# Redesigning a nanobody against a DUF493 protein

The target surface to be covered spans several β-strands, one face of a helix and the neighboring loops, with hydrophobic and charged side chains close together. It belongs to a DUF493 domain-containing protein from a Bacteroidota bacterium, and the sequence may be just one domain of that protein.

Target sequence: MEKPGGNGEEKTCNLFNRQSVNYPVKFDLKAIIETSIKEEESIKNIEKILKKLKVPYENFRMKHSSGGKYISYTVSVDIDSKKQLEDVYTELKKIPGLKFAL

Starting nanobody (VHH): QVQLVESGGGLVQAGGSLRLSCAASGFTVSDKPMGWYRQAPGKEREFVAAILADDDYTYYADSVKGRFTISRDNAKNTVYLQMNSLKPEDTAVYYCAVSKNGPILSTGDDYYWGQGTQVTVSS

Modelled complex:
Amino acid sequence: MEKPGGNGEEKTCNLFNRQSVNYPVKFDLKAIIETSIKEEESIKNIEKILKKLKVPYENFRMKHSSGGKYISYTVSVDIDSKKQLEDVYTELKKIPGLKFAL
Amino acid sequence: QVQLVESGGGLVQAGGSLRLSCAASGFTVSDKPMGWYRQAPGKEREFVAAILADDDYTYYADSVKGRFTISRDNAKNTVYLQMNSLKPEDTAVYYCAVSKNGPILSTGDDYYWGQGTQVTVSS
Repeated sequence: MEKPGGNGEEKTCNLFNRQSVNYPVKFDLKAIIETSIKEEESIKNIEKILKKLKVPYENFRMKHSSGGKYISYTVSVDIDSKKQLEDVYTELKKIPGLKFAL
Repeated sequence: QVQLVESGGGLVQAGGSLRLSCAASGFTVSDKPMGWYRQAPGKEREFVAAILADDDYTYYADSVKGRFTISRDNAKNTVYLQMNSLKPEDTAVYYCAVSKNGPILSTGDDYYWGQGTQVTVSS
């Protein structure tokens, strides 16, 4: 479960630790992609996956690393099942330049 | 040939600290995202922490945030996990991992894994 926002607290639901999660679940999906891939392309690729798999999403945002090698894309998602979650990750690993996803 | 060798595990009382090391060979630790995972008896392997080639991008499971720190020493080709304020719930075999050619994900089989180091936290 994600905690509603508090005084500077950040609560994310890490996908790697979803083995016993009760569905449906809301969490922030994070994807870390090389800066050599255009932002517009990366946003489009992530959104295409979520739309294809019928995953509602909102609050898309990004942050550049201070070293300039990566861009972190974050989007809030609603996942209905373990299978849907697994399908999202299967598609995410095909994204060009993706190095890490939470 | 990629190899990862974990060390630094042991028995420690709750509230204590340990530093795990992951010595890498066959690749340069600064070139690839690396992670730490753990597996408690009877449970699935779970993510603990990750560090990208850009040191500013470190990520932690919520259960360890603020207590554990991942870092690397490029001269020694080694990644570390500093574990402070240890709890009995942290008891597990800890594994270092690097992705073969893809991203670091909770699913998929494209990782090289170390053999693990046991961490036991007693009350």

All structures and outcomes here are computed, and none has been tested by experiment. Each trial changes the parent sequence, meaning the best design so far. Every change is in the binder, whose numbering runs sequentially along the chain and follows no antibody scheme. The starting design has no reliable placement on the target.

## Trial 1: Pro33→Gln, Asp54→Thr, Tyr57→His, Leu105→Val

With these changes, the binder's predicted hold on the target stays about the same. They touch all three binding loops, CDR1, CDR2 and CDR3, yet neither form docks convincingly, so there are no contacts to compare. The parent sequence stays.

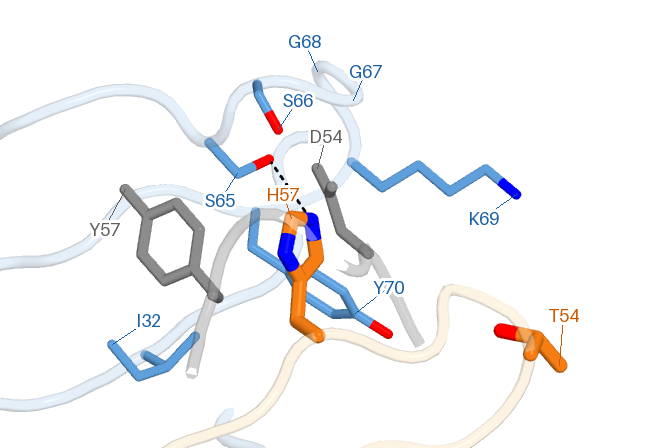
Tyr57→His and Asp54→Thr near target Ile32, Ser65 and Tyr70, with old side chains gray, new ones orange and target residues blue. The close-ups each come from a single predicted structure, whose polar contacts are dashed; the discussion ignores those that don't recur across predictions.

## Trial 2: Asp56→Glu, Ile104→Ser

This pair has essentially no effect on predicted binding. A longer acid in CDR2 and a small polar residue in CDR3 leave the placement unresolved, and neither is kept.

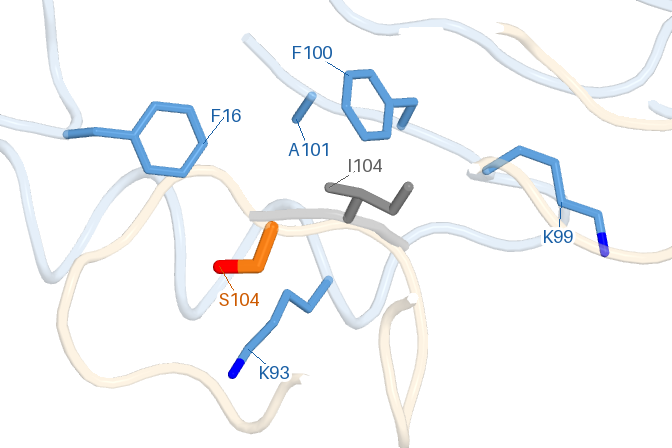
Ile104→Ser near target Lys99, Phe100 and Ala101.

## Trial 3: Pro103→Tyr, Ile104→Ala

Against the target, this form is predicted to perform on a par with the parent sequence, which stays. CDR3 gains an aromatic ring and loses a branched side chain. Without a dependable pose, the tie says little about what either position needs.

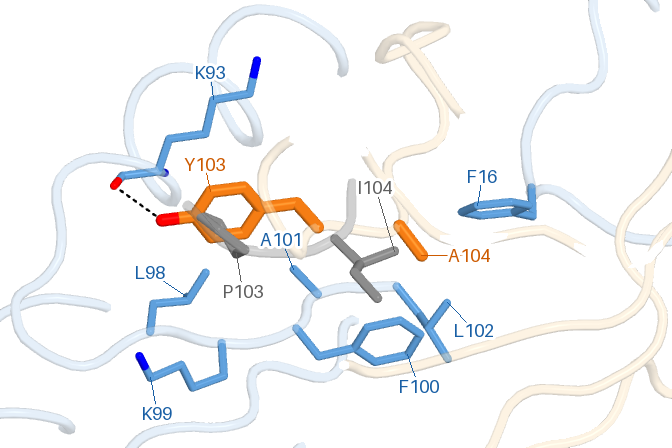
Ile104→Ala and Pro103→Tyr near target Lys93 and Leu98 through Leu102.

## Trial 4: Leu52→Phe, Ala53→Pro, Tyr59→Ile, Thr107→Tyr

Provided these changes are present, the binder's hold is predicted to tighten greatly. A credible pose appears. In CDR2, Phe52 lies against target Ile32, Tyr70, Lys99 and Phe100, Ile59 also meets Phe100, and the backbone of Pro53 hydrogen-bonds to Tyr70. In CDR3, Tyr107 sits between the target's Phe16–Arg18 loop and its helix residues Leu85, Glu86 and Tyr89, while pairing its backbone with target Ala101.

Burying rings against hydrophobic surface plausibly anchors both loops, though no single change can take the credit. All four enter the parent sequence.

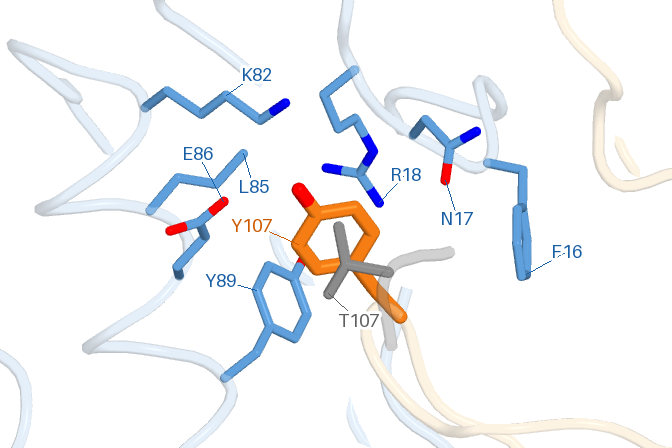
Thr107→Tyr among target Phe16, Arg18, Glu86 and Tyr89, with the old binder laid onto the new pose.

## Trial 5: Tyr57→His, Gly108→His

This pair is unfavorable for predicted binding. At CDR2 position 57, histidine keeps tyrosine's contacts with target Ser65 and Tyr70 but loses Ile32. In CDR3, Gly108 only grazes target Lys93, whereas His108 rests on target Phe16. The smaller, more polar ring at 57 may cover the hydrophobic patch less well, or position 108 may need glycine's flexibility. Both are dropped.

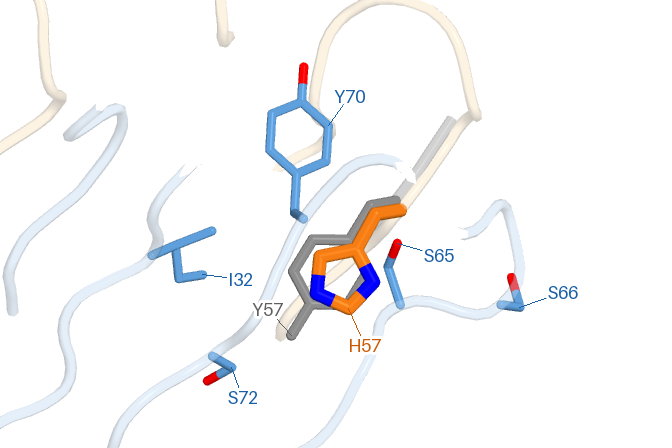
Tyr57→His beside target Ile32, Ser65 and Tyr70.

## Trial 6: Asp55→Thr, Tyr111→Arg

Against the target, this form is predicted to perform far worse than the parent sequence. Asp55 in CDR2 hydrogen-bonds to target Ser65 and the backbone of Lys69, while threonine merely leans on Lys69. Tyr111 in CDR3 covers target Phe16, while arginine just brushes target Glu10.

The pose moves, and despite new CDR3 contacts with the target helix, binder framework residues Tyr37 and Arg45 also lose Phe16. Weakening two separate attachment points probably explains the size of the loss. Neither change is kept.

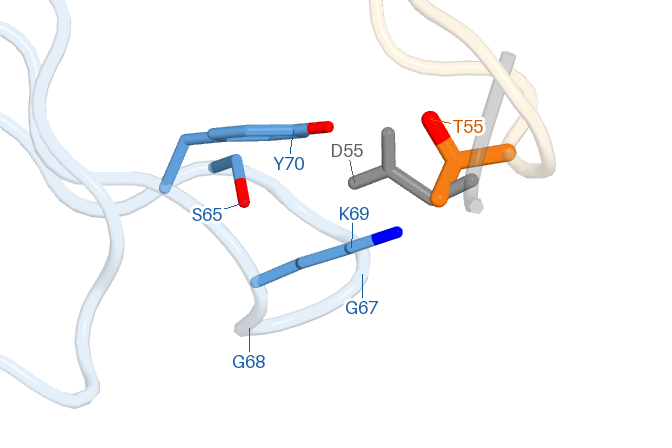
Asp55→Thr beside the target segment from Ser65 to Tyr70.

## Trial 7: Pro53→Leu, Asp109→Arg

With these changes, the predicted hold loosens sharply. Leu53 in CDR2 lacks the backbone hydrogen bond that proline makes to target Tyr70, perhaps because proline sets the loop's shape. In CDR3, Asp109 forms a salt bridge with target Lys93. Arginine reverses the charge, forfeits that bridge and hardly reaches target Glu86. The parent sequence stays.

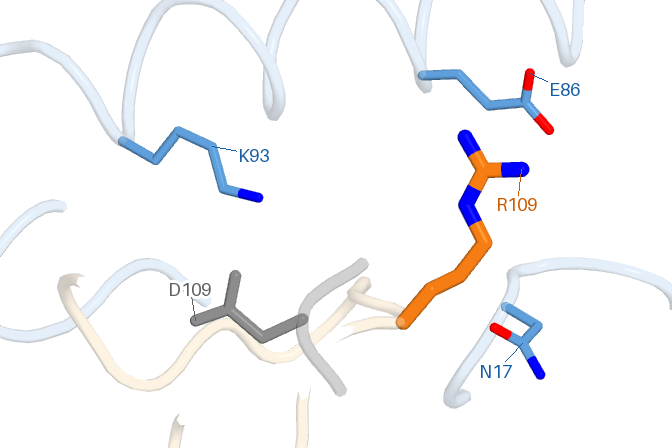
Asp109→Arg near target Asn17, Glu86 and Lys93.

## Trial 8: Tyr57→Phe, Asp109→Trp

This combination is strongly unfavorable in the prediction. Phe57 retains tyrosine's contacts with target Ile32, Ser65 and Tyr70, but Trp109 exchanges the salt bridge to target Lys93 for packing on target Glu10. The binder shifts, and its Tyr37 and Glu44 lose contacts with the target's Phe16 loop. Together with trial 7, this suggests that an acid near Lys93 matters. Both changes are discarded.

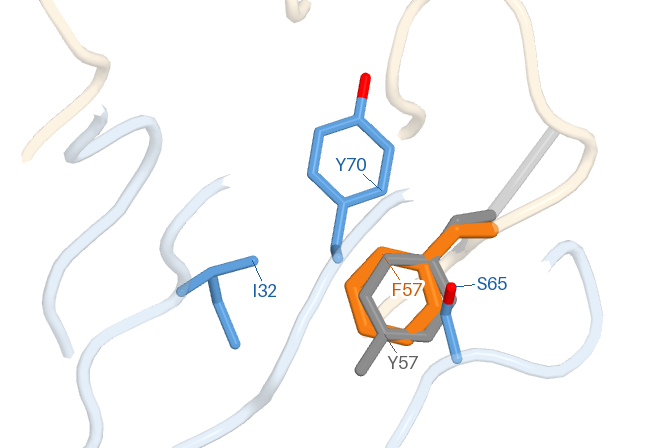
Tyr57→Phe beside target Ile32, Ser65 and Tyr70, with the old binder laid onto the new pose.

## Trial 9: Pro33→Ile, Leu105→Thr

Against the target, this form is predicted to perform better than the parent sequence. Pro33 in CDR1 scarcely meets target Lys99, whereas isoleucine packs against both Lys99 and Phe100. Leu105 in CDR3 touches Phe100 and pairs its backbone with target Lys99 and Ala101, while Thr105 lies against target Tyr89, Lys93 and Ala101.

Binder Ser106 and Gly108 gain backbone hydrogen bonds to target Arg18 and Asn17, respectively, and binder Phe52 lets go of Lys99. Better hydrophobic cover and a reseated CDR3 may both contribute. Both changes join the parent sequence.

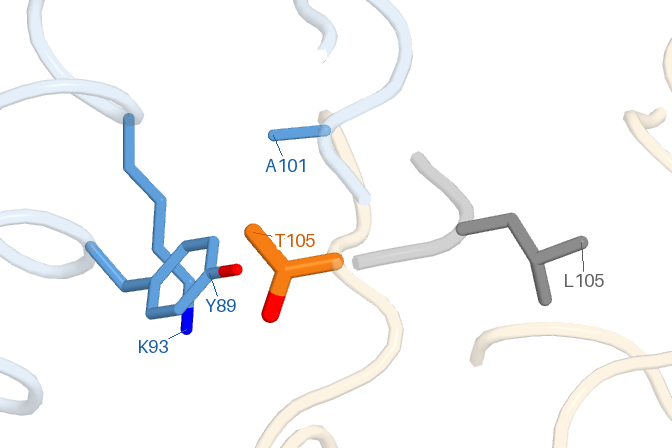
Leu105→Thr beside target Tyr89, Lys93 and Ala101, with the old binder laid onto the new pose.

## Trial 10: Ile33→Leu, Tyr57→Gly

Provided this pair is present, the hold is expected to loosen considerably. Leu33 keeps target Phe100 but loses Lys99, and Gly57 makes no lasting contact where tyrosine covered target Ile32, Ser65 and Tyr70. Binder Asp55 also loses its hydrogen bonds, although Asp56 picks up target Ser66 and Gly67. Removing the ring probably both exposes the patch and unsettles CDR2. Neither change is kept.

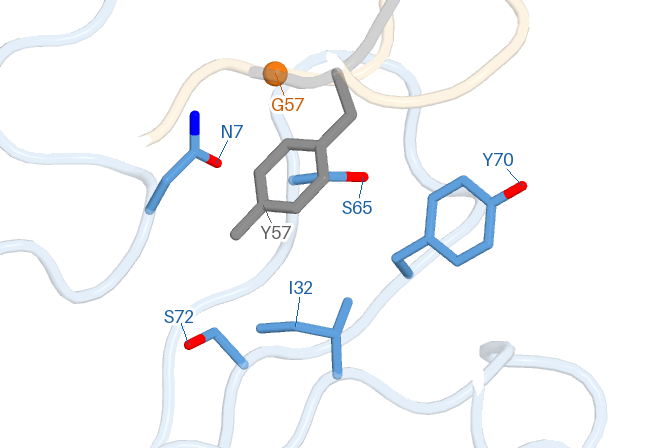
Tyr57→Gly near target Ile32, Ser65 and Tyr70.

## Trial 11: Asp55→Lys, Tyr107→Asn

These changes are unfavorable for modelled binding. Lys55 retains only a contact with target Gly67, since it cannot accept hydrogen bonds as aspartate does. Tyr107 packs on target Asn17, Arg18, Glu86 and Tyr89 and hydrogen-bonds to Glu86, whereas the shorter asparagine only skims target Lys93. In the shifted pose, binder Asp54 takes over bonds to target Ser65 and Gly67, which may soften the loss. The parent sequence stays.

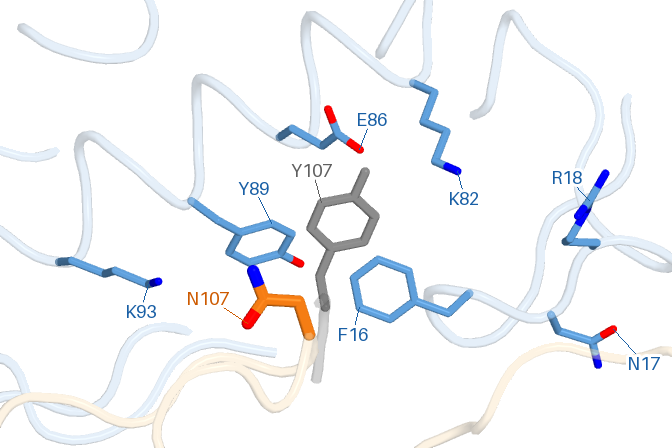
Tyr107→Asn near target Arg18, Glu86, Tyr89 and Lys93.

## Trial 12: Phe52→Tyr, Asp54→Asn, Tyr57→Ser, Thr105→Ser

Against the target, this form is predicted to fare far worse than the parent sequence, and it has no trustworthy pose. In the parent, Phe52 and Tyr57 share target Ile32 and Tyr70, Asp54 touches target Lys69, and Thr105 meets the target helix. Adding a hydroxyl at 52 while removing the ring at 57 may spoil the hydrophobic cluster, but the effects cannot be separated. All are dropped.

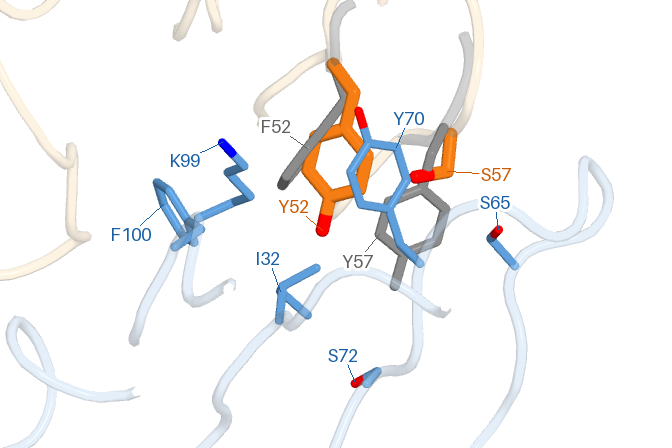
Phe52→Tyr and Tyr57→Ser near target Ile32, Tyr70 and Phe100, with the variant laid onto the parent's pose.

## Trial 13: Tyr57→Phe, Ser106→Asp

With these changes, the predicted hold loosens. Phe57 keeps target Ile32 and Ser65 but loses Tyr70. In CDR3, Asp106 replaces serine's hydrogen bonds to target Arg18 with a salt bridge, and adds contacts with target Leu15, Phe16 and Tyr89.

These gains alone do not explain the outcome. The pose also shifts, separating binder Glu44 from target Leu15 and Arg18, and stripping water from a carboxylate may carry a cost. Neither change is kept.

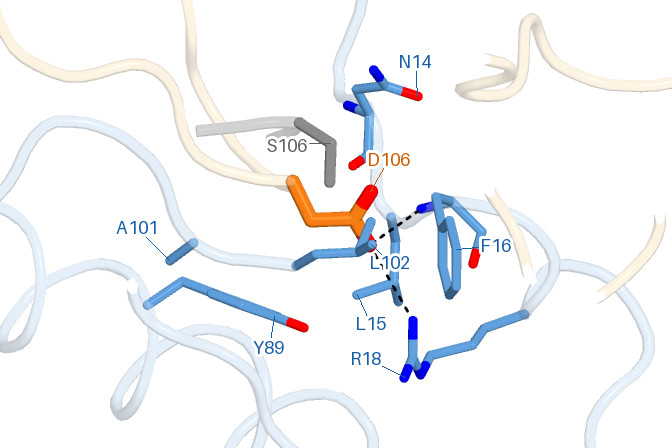
Ser106→Asp among target Leu15, Phe16, Arg18 and Tyr89, with the old binder laid onto the new pose.

## Trial 14: Phe52→Arg, Asp54→Lys, Asp55→Gly, Tyr57→Met

This set is strongly unfavorable for predicted binding, and no reliable pose remains. CDR2 loses both rings that cover target Ile32 and Tyr70, along with the aspartate that grips the target's Ser65 loop. It also becomes more positive near target Lys69 and Lys99, which may add repulsion. The parent sequence stays.

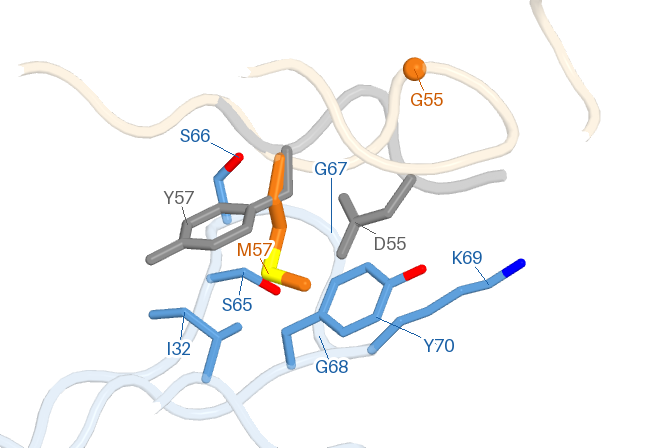
Tyr57→Met and Asp55→Gly near target Ile32, Ser65 and Tyr70, with the variant laid onto the parent's pose.

## Trial 15: Asp55→Glu, Thr105→Ala, Gly108→Ile, Tyr111→Val

Against the target, this form is expected to perform worse than the parent sequence. Glu55 preserves aspartate's hydrogen bonds to target Ser65 and Gly67, and as the pose shifts, binder Asp54 takes up target Lys69. CDR3 loses more. Ala105 keeps target Ala101 but leaves the helix, Ile108 lacks glycine's bond to target Asn17, and Val111 no longer reaches target Phe16. Those losses are the likelier cause, and none of the changes is kept.

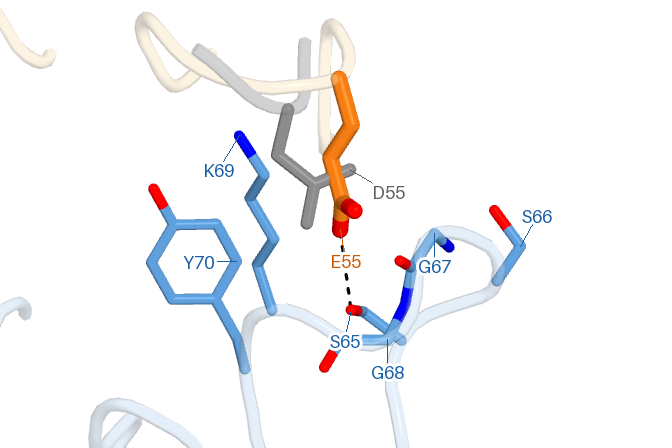
Asp55→Glu beside target Ser65, Gly67, Lys69 and Tyr70.

## Trial 16: Phe52→Met, Tyr107→Asp

Provided this pair is present, the hold is predicted to weaken greatly. Met52 keeps target Tyr70 but gives up Ile32 and Phe100. Asp107 makes only glancing contacts with target Phe16, Arg18 and Lys93, and loses tyrosine's packing on Glu86 and Tyr89. Neither a flexible chain nor a short acid seems to replace a broad ring here. Both are discarded.

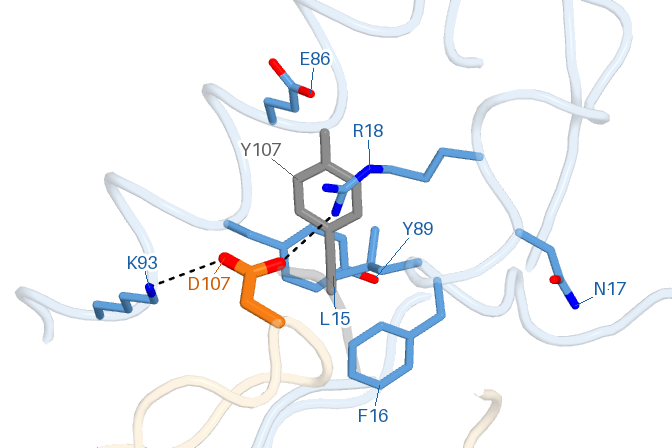
Tyr107→Asp near target Phe16, Arg18, Glu86 and Tyr89.

## Trial 17: Ile104→Ala, Ser106→Pro

This pair is favorable for predicted binding. Ala104, like isoleucine, pairs its backbone with target Lys99 and Ala101 and touches Phe100, so a large side chain appears unnecessary. Pro106 gives up serine's hydrogen bonds to target Arg18 and Ala101 and nestles against target Tyr89 and Leu102. The salt bridge to target Lys93 passes from binder Asp109 to Asp110, and binder Tyr107 loses its hydrogen bond to target Glu86.

Nonpolar packing and a stiffer loop may outweigh the lost bonds. Both changes enter the parent sequence.

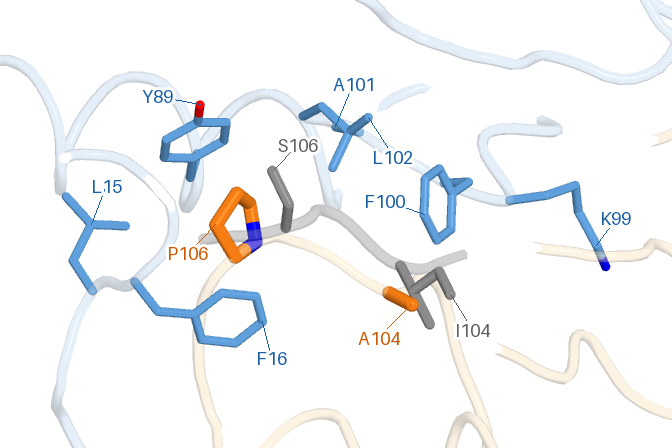
Ser106→Pro and Ile104→Ala near target Tyr89, Phe100 and Leu102, with the old binder laid onto the new pose.

## Trial 18: Ile33→Glu, Tyr57→Phe, Thr105→Glu, Gly108→Lys

Against the target, this form is predicted to perform far worse than the parent sequence. Glu33 loses target Phe100 and only grazes Lys99. Phe57 keeps tyrosine's contacts and adds target Ser72, Glu105 rests on target Lys93 as threonine does, and Lys108 reaches target Glu10 where glycine brushed Phe16.

No new salt bridge forms, and the shifted pose pulls binder Pro106 off target Tyr89 and Leu102. Lost hydrophobic packing probably dominates, and the parent sequence stays.

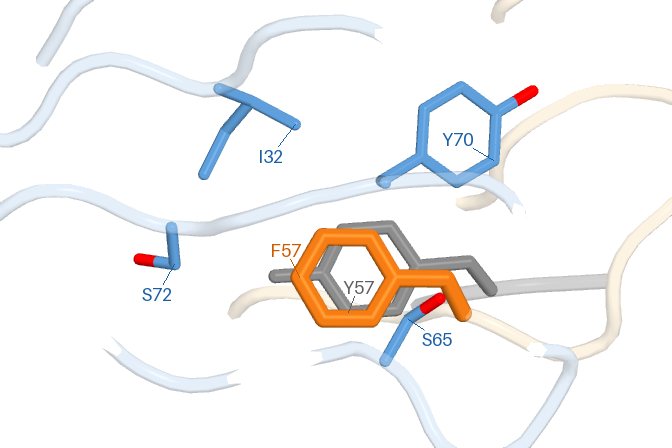
Tyr57→Phe beside target Ile32, Ser65, Tyr70 and Ser72.

## The resulting design

The best design is that of trial 17. It carries Pro33→Ile, Leu52→Phe, Ala53→Pro, Tyr59→Ile, Ile104→Ala, Leu105→Thr, Ser106→Pro and Thr107→Tyr. Its interface is modelled with confidence, and its predicted binding is far better than that of the starting design.

Final sequence: QVQLVESGGGLVQAGGSLRLSCAASGFTVSDKIMGWYRQAPGKEREFVAAIFPDDDYTIYADSVKGRFTISRDNAKNTVYLQMNSLKPEDTAVYYCAVSKNGPATPYGDDYYWGQGTQVTVSS

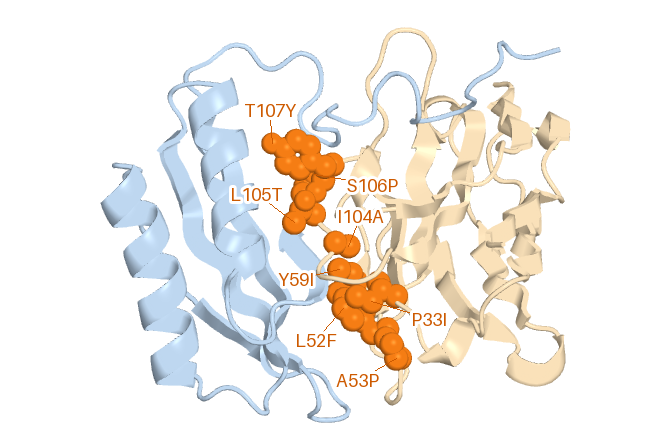
The whole final complex, with the target pale blue, the binder pale orange and side chains that differ from the start as orange spheres.

## What this target wants from a binder

The predictions favor hydrophobic cover for target Phe100, supplied by binder Ile33, Phe47, Phe52 and Ile59, and aromatic rings at binder positions 52 and 57 over target Ile32 and Tyr70. Beside these, they favor Pro53 and an acid at 55 that can hydrogen-bond to the target's Ser65 loop.

In CDR3, they favor backbone pairing with target Lys99 and Ala101, for which alanine at 104 suffices. Thr105, Pro106 and Tyr107 meet the target helix, and an aspartate at 109 or 110 pairs with target Lys93. Binder Tyr111, with framework Tyr37 and Trp113, covers target Phe16.

Because changes come in groups, these preferences remain inferences. The predictions disfavor shrinking the aromatic anchors, placing charges on the hydrophobic patch, removing the acids at 55 or 109, and enlarging Gly108. They also warn against judging a change by its local contacts when it displaces the rest of the interface.